Our starting design was an antibody Fv, with a heavy chain (HC) and a light chain (LC), set against the epsilon chain of a bacterial ATP synthase.

The target: MALNVELVSPTQQVWSGQAVMVSARTTDGDLGILPGHTPLFGVLVDGAVSIKGVDGTTKEFNVQGGFLSVSNNRVSILTESVN

The starting design: VH: QVQLVQSGAEVKKPGSSVKVSCKASGGNFKKSIFSWVRQAPGQGLEWMGGILVVLGYTNYAQKFQGRVTITADESTSTAYMELSSLRSEDTAVYYCARLTEFPLRGKPGYLLDMDIWGQGTTVTVSS VL: QSALTQPASVSASPGQSITISCTGTSSDLGENSVVSWYQQHPGKAPKLLIFDNSRRPSGVSHRFSGSKSGNTASLTISGLQAEDEADYYCSSPDGFLETVFGTGTKVTVL

Predicted structure:
Amino acid sequence: MALNVELVSPTQQVWSGQAVMVSARTTDGDLGILPGHTPLFGVLVDGAVSIKGVDGTTKEFNVQGGFLSVSNNRVSILTESVN
Amino acid sequence: QVQLVQSGAEVKKPGSSVKVSCKASGGNFKKSIFSWVRQAPGQGLEWMGGILVVLGYTNYAQKFQGRVTITADESTSTAYMELSSLRSEDTAVYYCARLTEFPLRGKPGYLLDMDIWGQGTTVTVSS
Amino acid sequence: QSALTQPASVSASPGQSITISCTGTSSDLGENSVVSWYQQHPGKAPKLLIFDNSRRPSGVSHRFSGSKSGNTASLTISGLQAEDEADYYCSSPDGFLETVFGTGTKVTVL
């Protein structure tokens, strides 16, 4: 079982694919999202978003604000900007 | 206290366009998500698209991709939906709806639901 | 992708209880998705009735309850009253900003 992940900004798709884990920082605390995670909508704070792909590689993105949506193994991250 | 007031009914010819307005009063317009939902006579609800105002990010149902444009004007607190290349099957009531204003506090789970609706705008497409 | 499936109509006498089903595939309505319910009286805009599978907004009667198990969500109306005669729609997110609605159920109070 895997997560279907999309990380976008207003100008581009930064990452898309299947993952085994997504880590992010929200106004309600730090999150680790695995397949089977319960539904969630969150507001991101500036910080790292880490995506561990199904291929075993991990990508880390520094995001500046944004939003996180989790439902039915879909993780959508819309950020204002990525470094 | 949030209210959504939509523009009045329209009668259009096939091939033309219609632009429906949705003026919000109360709440924080910039930190809002708006959706557009239509309902043909005797039919169910159909999601058309939505906009996250603060980032200008839009998403559209595949059925309407290429014909629908959703915009927002922060200076007037008004969302718009424009549908082009109208056909008779586009005859419907068009609703705007606001999803719960974010950030939400003290609420676990997924809370982006259409809690405030406009009164609807009837668009009739006939020859 | 397609609309969530609901029965076209359900009817019962005042005081009885009814349950409306809302069914999708695992890609449309999986175990870890969230379902909302809307009530719509003729000529009126829809009204949010249930969110987050089972929660009621302020002002919604406790006669309305929601549940979800597997790929099926259920809305139960207990103590059916004349004003409950309306159309009912389930919905679920289908991506960021995206929403899919159920086919709708007409409730008739006999």

Numbering runs sequentially along each chain, not by an antibody convention. Residues marked HC or LC are the antibody's, and unmarked ones are the target's. Every structure and binding outcome here was computed, and none was measured.

The antibody lay across strands bearing the hydrophobic side chains F41, F67 and L78. From CDR-H2, HC L52, HC V54 and HC L55 gathered around F67. From CDR-H3, HC F102 and HC L112 rested against F41, while LC F96 in CDR-L3 reached all three. Polar contacts lay toward the edges: HC R105 formed a salt bridge with D28, LC D94 formed one with R74, and CDR-L1 hydrogen-bonded to N72.

## HC K107R and LC S33N

We begin with two swaps, HC K107R and LC S33N, which together were predicted to stabilize the complex. In CDR-H3, the lysine had lacked a steady partner, whereas the arginine brushed the acidic D28. In CDR-L1, the serine had rested against N72, and the asparagine lightly touched both N72 and P39. Elsewhere, hydrophobic contacts appeared and some hydrogen bonds vanished, so neither swap could take the credit alone. This mutant became the parent sequence, our base for further changes.

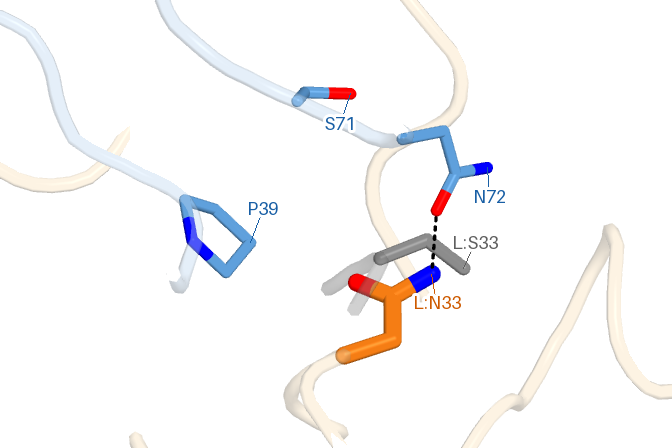
LC S33N beside P39, S71 and N72, with the old side chain gray, the new one orange and target residues blue. Each close-up shows one of several predicted models, with close polar atoms joined by dashes; a bond that most other predictions lack is treated as absent in the text.

## HC G109N and LC S27N

With HC G109N in CDR-H3 and LC S27N in CDR-L1, predicted binding was essentially unchanged. Before and after, HC 109 hydrogen-bonded to F41 and LC 27 to N72. Both used their backbones, which probably explains why the side chains mattered little. The parent sequence stayed.

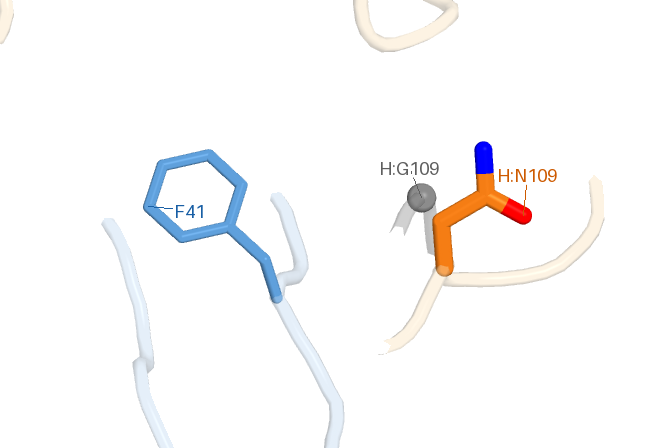
HC G109N shown with F41.

## HC R107I and HC Y110H

The CDR-H3 mutant carrying HC R107I and HC Y110H scored below the parent sequence. Isoleucine lost the arginine's light touch on D28. Histidine traded the tyrosine's glancing contacts with P39 and L40 for hydrogen bonds to D28 and the F41 backbone, while HC P108 left D28. New hydrogen bonds evidently did not ensure a gain, and neither swap was kept.

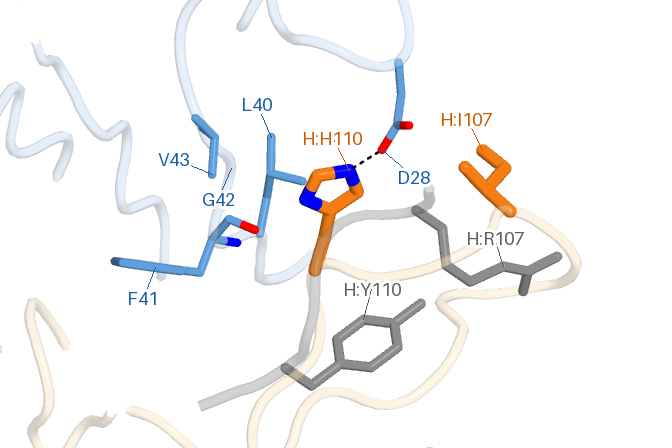
HC Y110H and HC R107I with D28, L40, F41, G42 and V43, the old binder laid onto the new pose.

## HC L55K and HC F102A

Combining HC L55K and HC F102A was predicted to destabilize the complex severely. The leucine had covered F67, L78, T79 and E80, and the phenylalanine had leaned on F41. The mutant could not be placed reliably, so its contacts were unknown. Putting a charge by the hydrophobic patch or removing a ring from it could each be costly, but we could not separate them. Both were dropped.

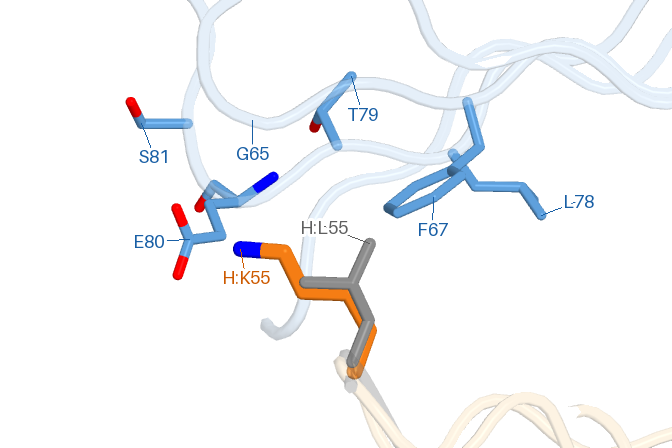
HC L55K with G65, F67, L78, T79, E80 and S81, the mutant laid onto the earlier design's pose.

## LC F96I

LC F96I came out behind in the prediction. The phenylalanine had lain against S69 and L78; isoleucine kept L78 but met S76 instead of S69, and LC G95 next door lost its backbone hydrogen bond to S71. A branched side chain may cover these strands less well than a flat ring. The phenylalanine stayed.

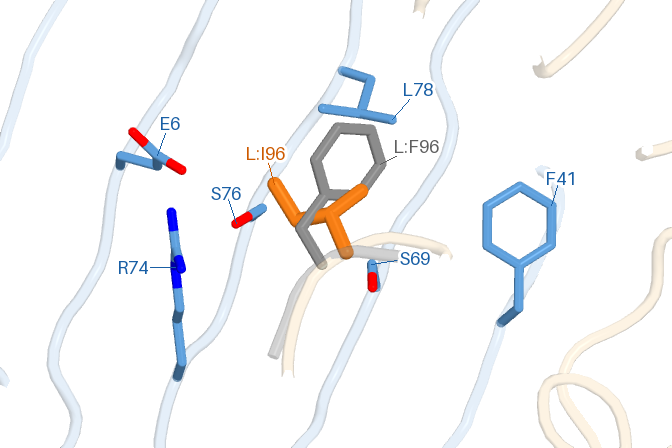
LC F96I among E6, F41, S69, R74, S76 and L78.

## LC F96N

At the same position, LC F96N reduced predicted binding. Asparagine only grazed S69 and gave up L78, while LC N32 and LC D94 lost hydrogen bonds to G36 and N72. Taken with isoleucine, this suggested that the site preferred a large aromatic side chain, and the swap was discarded.

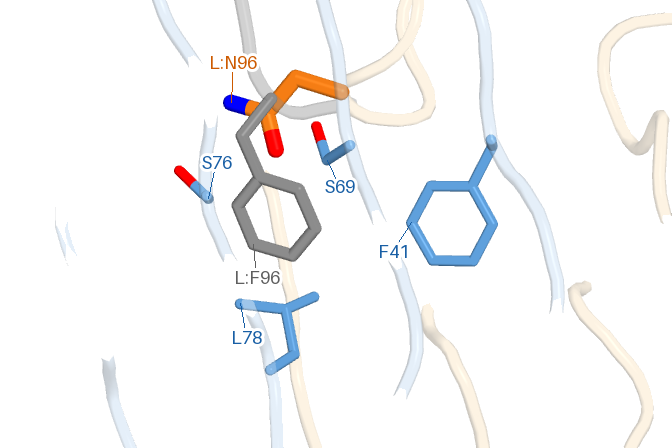
LC F96N shown with F41, S69, S76 and L78.

## LC N33V

LC N33V scored far below the parent sequence. Asparagine had only skimmed P39 and N72, and valine made no lasting contact. So small a loss did not explain so large a drop. Perhaps a branched, nonpolar residue disturbed the shape of CDR-L1. We kept the asparagine.

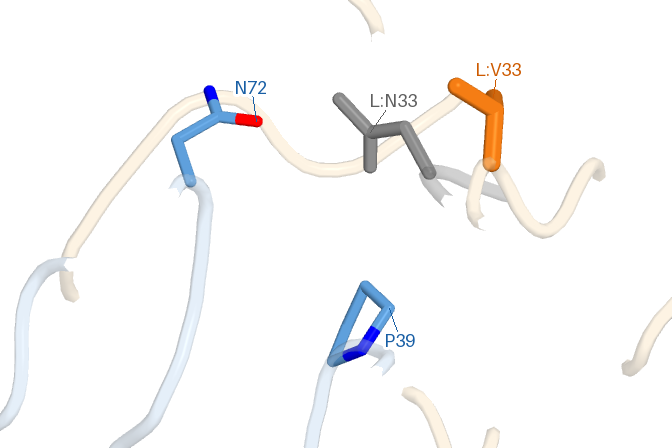
LC N33V near P39 and N72.

## HC L52F

Back in CDR-H2, HC L52F improved predicted binding. Like the leucine, phenylalanine sat against F41 and F67, but its ring plausibly filled the space by these aromatics better. HC L104, HC L111 and LC F96 also gained contacts with L40, P39 and F41, respectively, although HC L55 lost T79. This mutant became the parent sequence.

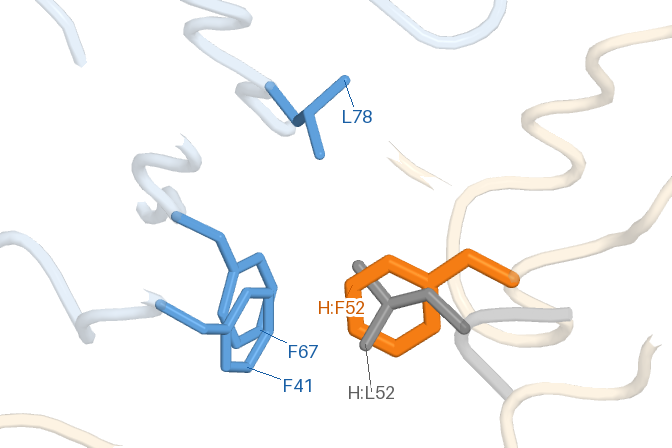
HC L52F beside F41, F67 and L78.

## HC L55G

HC L55G left predicted binding about where it was. Glycine surrendered the leucine's contacts with F67, L78 and E80, and other contacts shifted, with LC D94 losing its salt bridge to R74 and gaining a backbone hydrogen bond to S71. Notice that a residue can touch plenty of target and still appear dispensable. The parent sequence was retained.

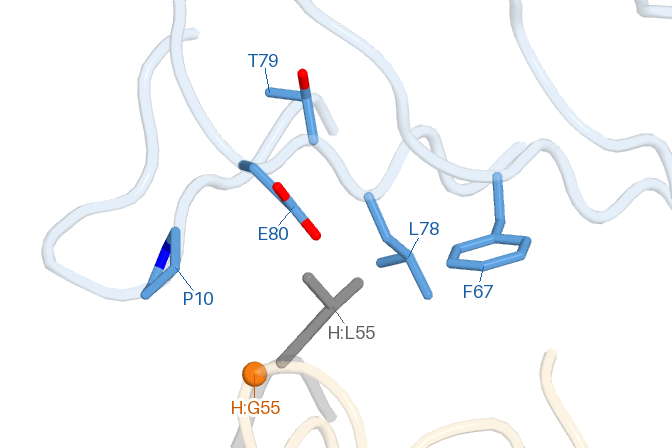
HC L55G with P10, F67, L78, T79 and E80.

## HC P103K

Predicted binding was stronger with HC P103K. This CDR-H3 proline had made no regular contact, whereas lysine formed a salt bridge with D28, and the HC G109 backbone gained a hydrogen bond to that same aspartate. Charge pairing was the likely benefit, though removing proline may also have freed the loop. We carried this mutant forward as the parent sequence.

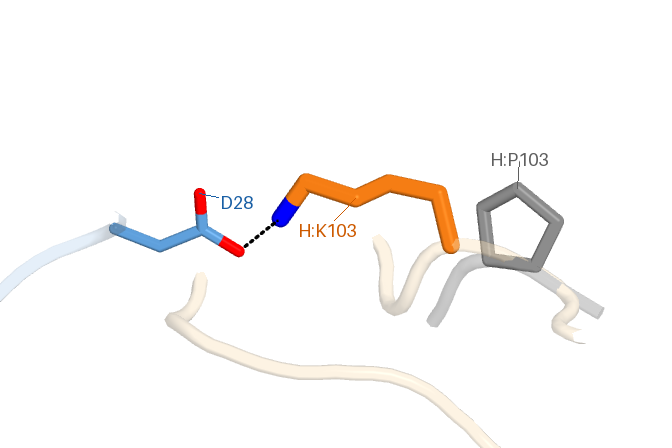
HC P103K shown with D28.

## HC F52V

HC F52V was predicted to destabilize the complex. The ring had by now been reaching F41, F67 and L78, while valine lost F41 and only brushed the others. HC I33 picked up contact with F41, but apparently could not make up for the missing bulk. The swap was set aside.

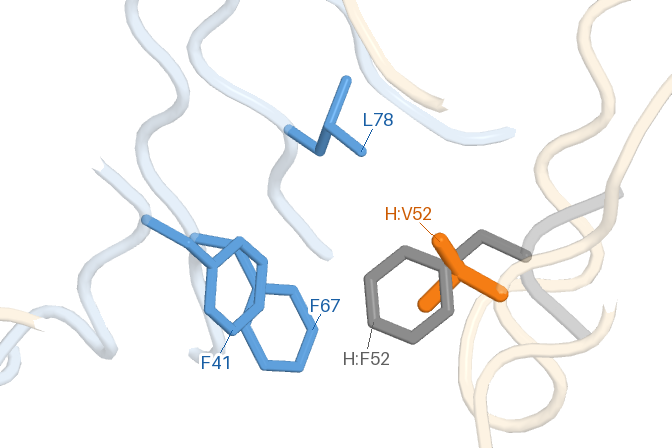
HC F52V beside F41, F67 and L78.

## HC K103Y

With HC K103Y, predicted binding was weaker. The salt bridge to D28 disappeared, and tyrosine, like the original proline, found no stable partner. That pointed to the positive charge as lysine's contribution, beyond simply replacing proline. Lysine remained.

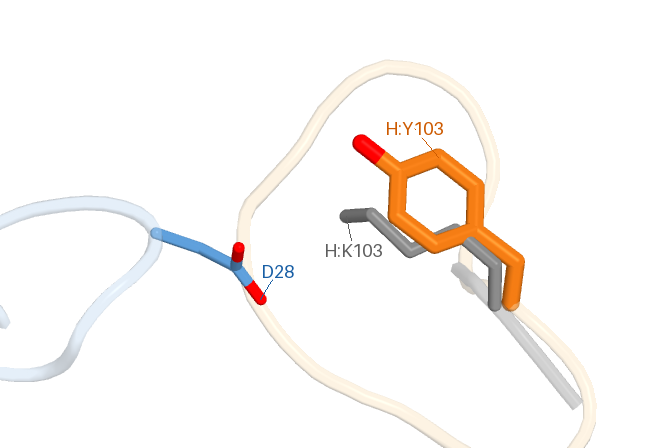
HC K103Y shown with D28.

## HC R107G and HC L112R

The pair HC R107G and HC L112R came out far behind in the prediction. Glycine lost the hydrogen bond that HC R107 made to T38 in this parent sequence. At HC 112, arginine still lay against F41, but brought a charge where leucine had offered only hydrocarbon. Either change could have been responsible, and neither was adopted.

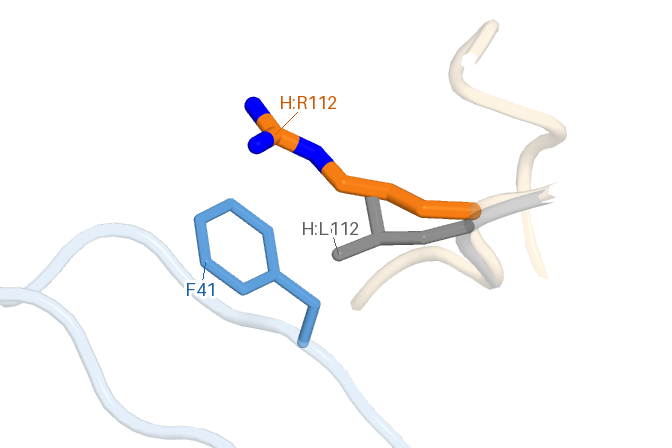
HC L112R against F41.

## HC L55F

HC L55F scored about level with the parent sequence. The ring kept the leucine's contacts and added P10 and T79, while HC V54 lost F67. Since glycine had also made little difference, side-chain size seemed unimportant here. Leucine stayed in place.

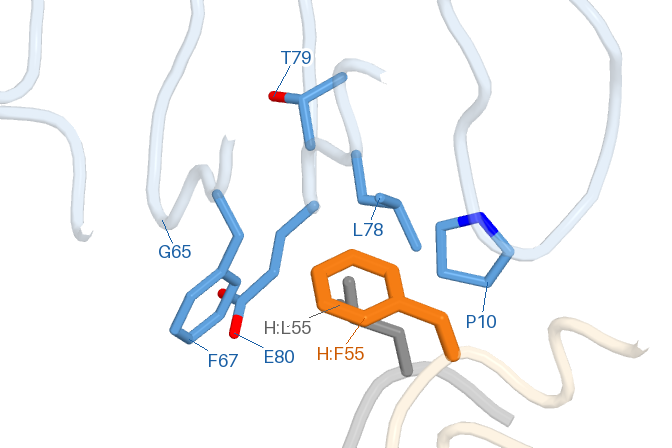
HC L55F among P10, G65, F67, L78, T79 and E80.

## HC L104G

Predicted binding was reduced by HC L104G in CDR-H3. The leucine had nestled against L40, which glycine could not reach, and HC R107 lost its hydrogen bond to T38. Lost hydrophobic contact and a floppier loop could both have contributed. The parent sequence stood.

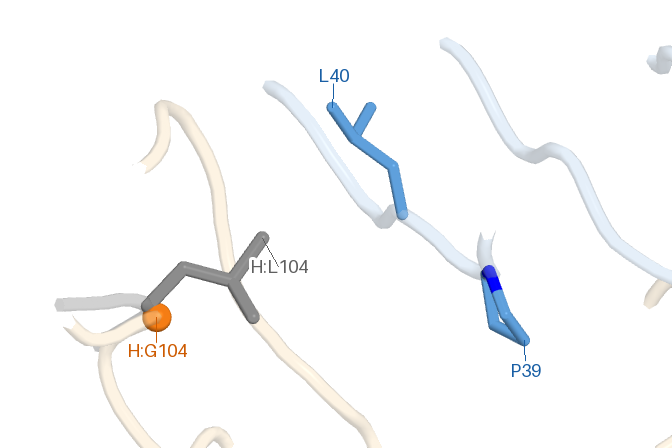
HC L104G near P39 and L40.

## HC F52G

HC F52G scored below the parent sequence. Without the ring, this position lost F41, F67 and L78, and hydrogen bonds from HC Y57 to E6 and from LC S27 to N72 went too. As with valine, too little side chain probably left the patch poorly covered, and the swap was not kept.

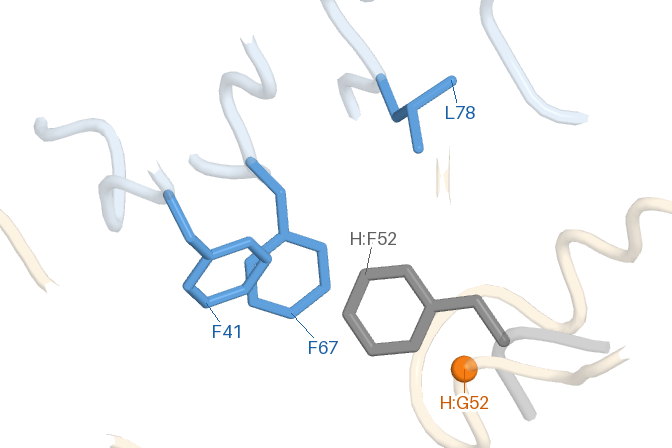
HC F52G with F41, F67 and L78.

## What this target wants

The best design carried HC L52F, HC P103K, HC K107R and LC S33N. It scored far above the start, with a confidently predicted interface.

Its sequence: VH: QVQLVQSGAEVKKPGSSVKVSCKASGGNFKKSIFSWVRQAPGQGLEWMGGIFVVLGYTNYAQKFQGRVTITADESTSTAYMELSSLRSEDTAVYYCARLTEFKLRGRPGYLLDMDIWGQGTTVTVSS VL: QSALTQPASVSASPGQSITISCTGTSSDLGENNVVSWYQQHPGKAPKLLIFDNSRRPSGVSHRFSGSKSGNTASLTISGLQAEDEADYYCSSPDGFLETVFGTGTKVTVL

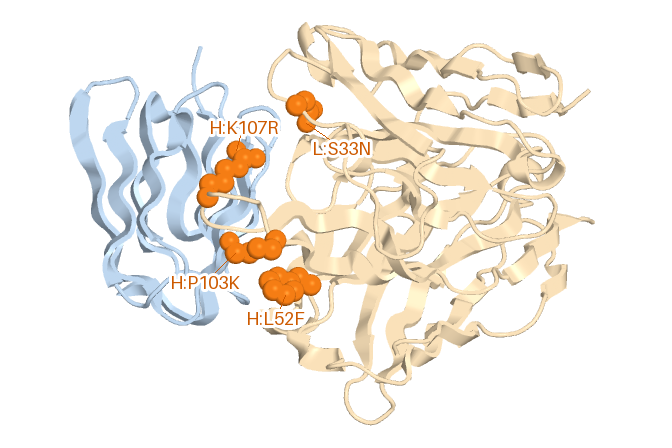
The whole final complex, with the target pale blue, the binder pale orange and side chains that differ from the start as orange spheres.

So what should we take away? The predictions favored covering F41, F67 and L78 with aromatic rings at HC 52 and LC 96, with leucine at HC 104 against L40. Around that core, they favored a positive charge at HC 103 facing D28 and the polar asparagine at LC 33. The best design also retained HC L112 on F41, HC R107 at T38 and LC D94 at R74, though none was tested alone. HC 55 tolerated both glycine and phenylalanine, and HC 109 and LC 27 together accepted asparagine.

The predictions argued against shrinking either ring, stripping the side chain from HC 104, removing the charge at HC 103 or putting valine at LC 33. Positive charges beside the hydrophobic patch also deserve caution, although that evidence came only from double mutants.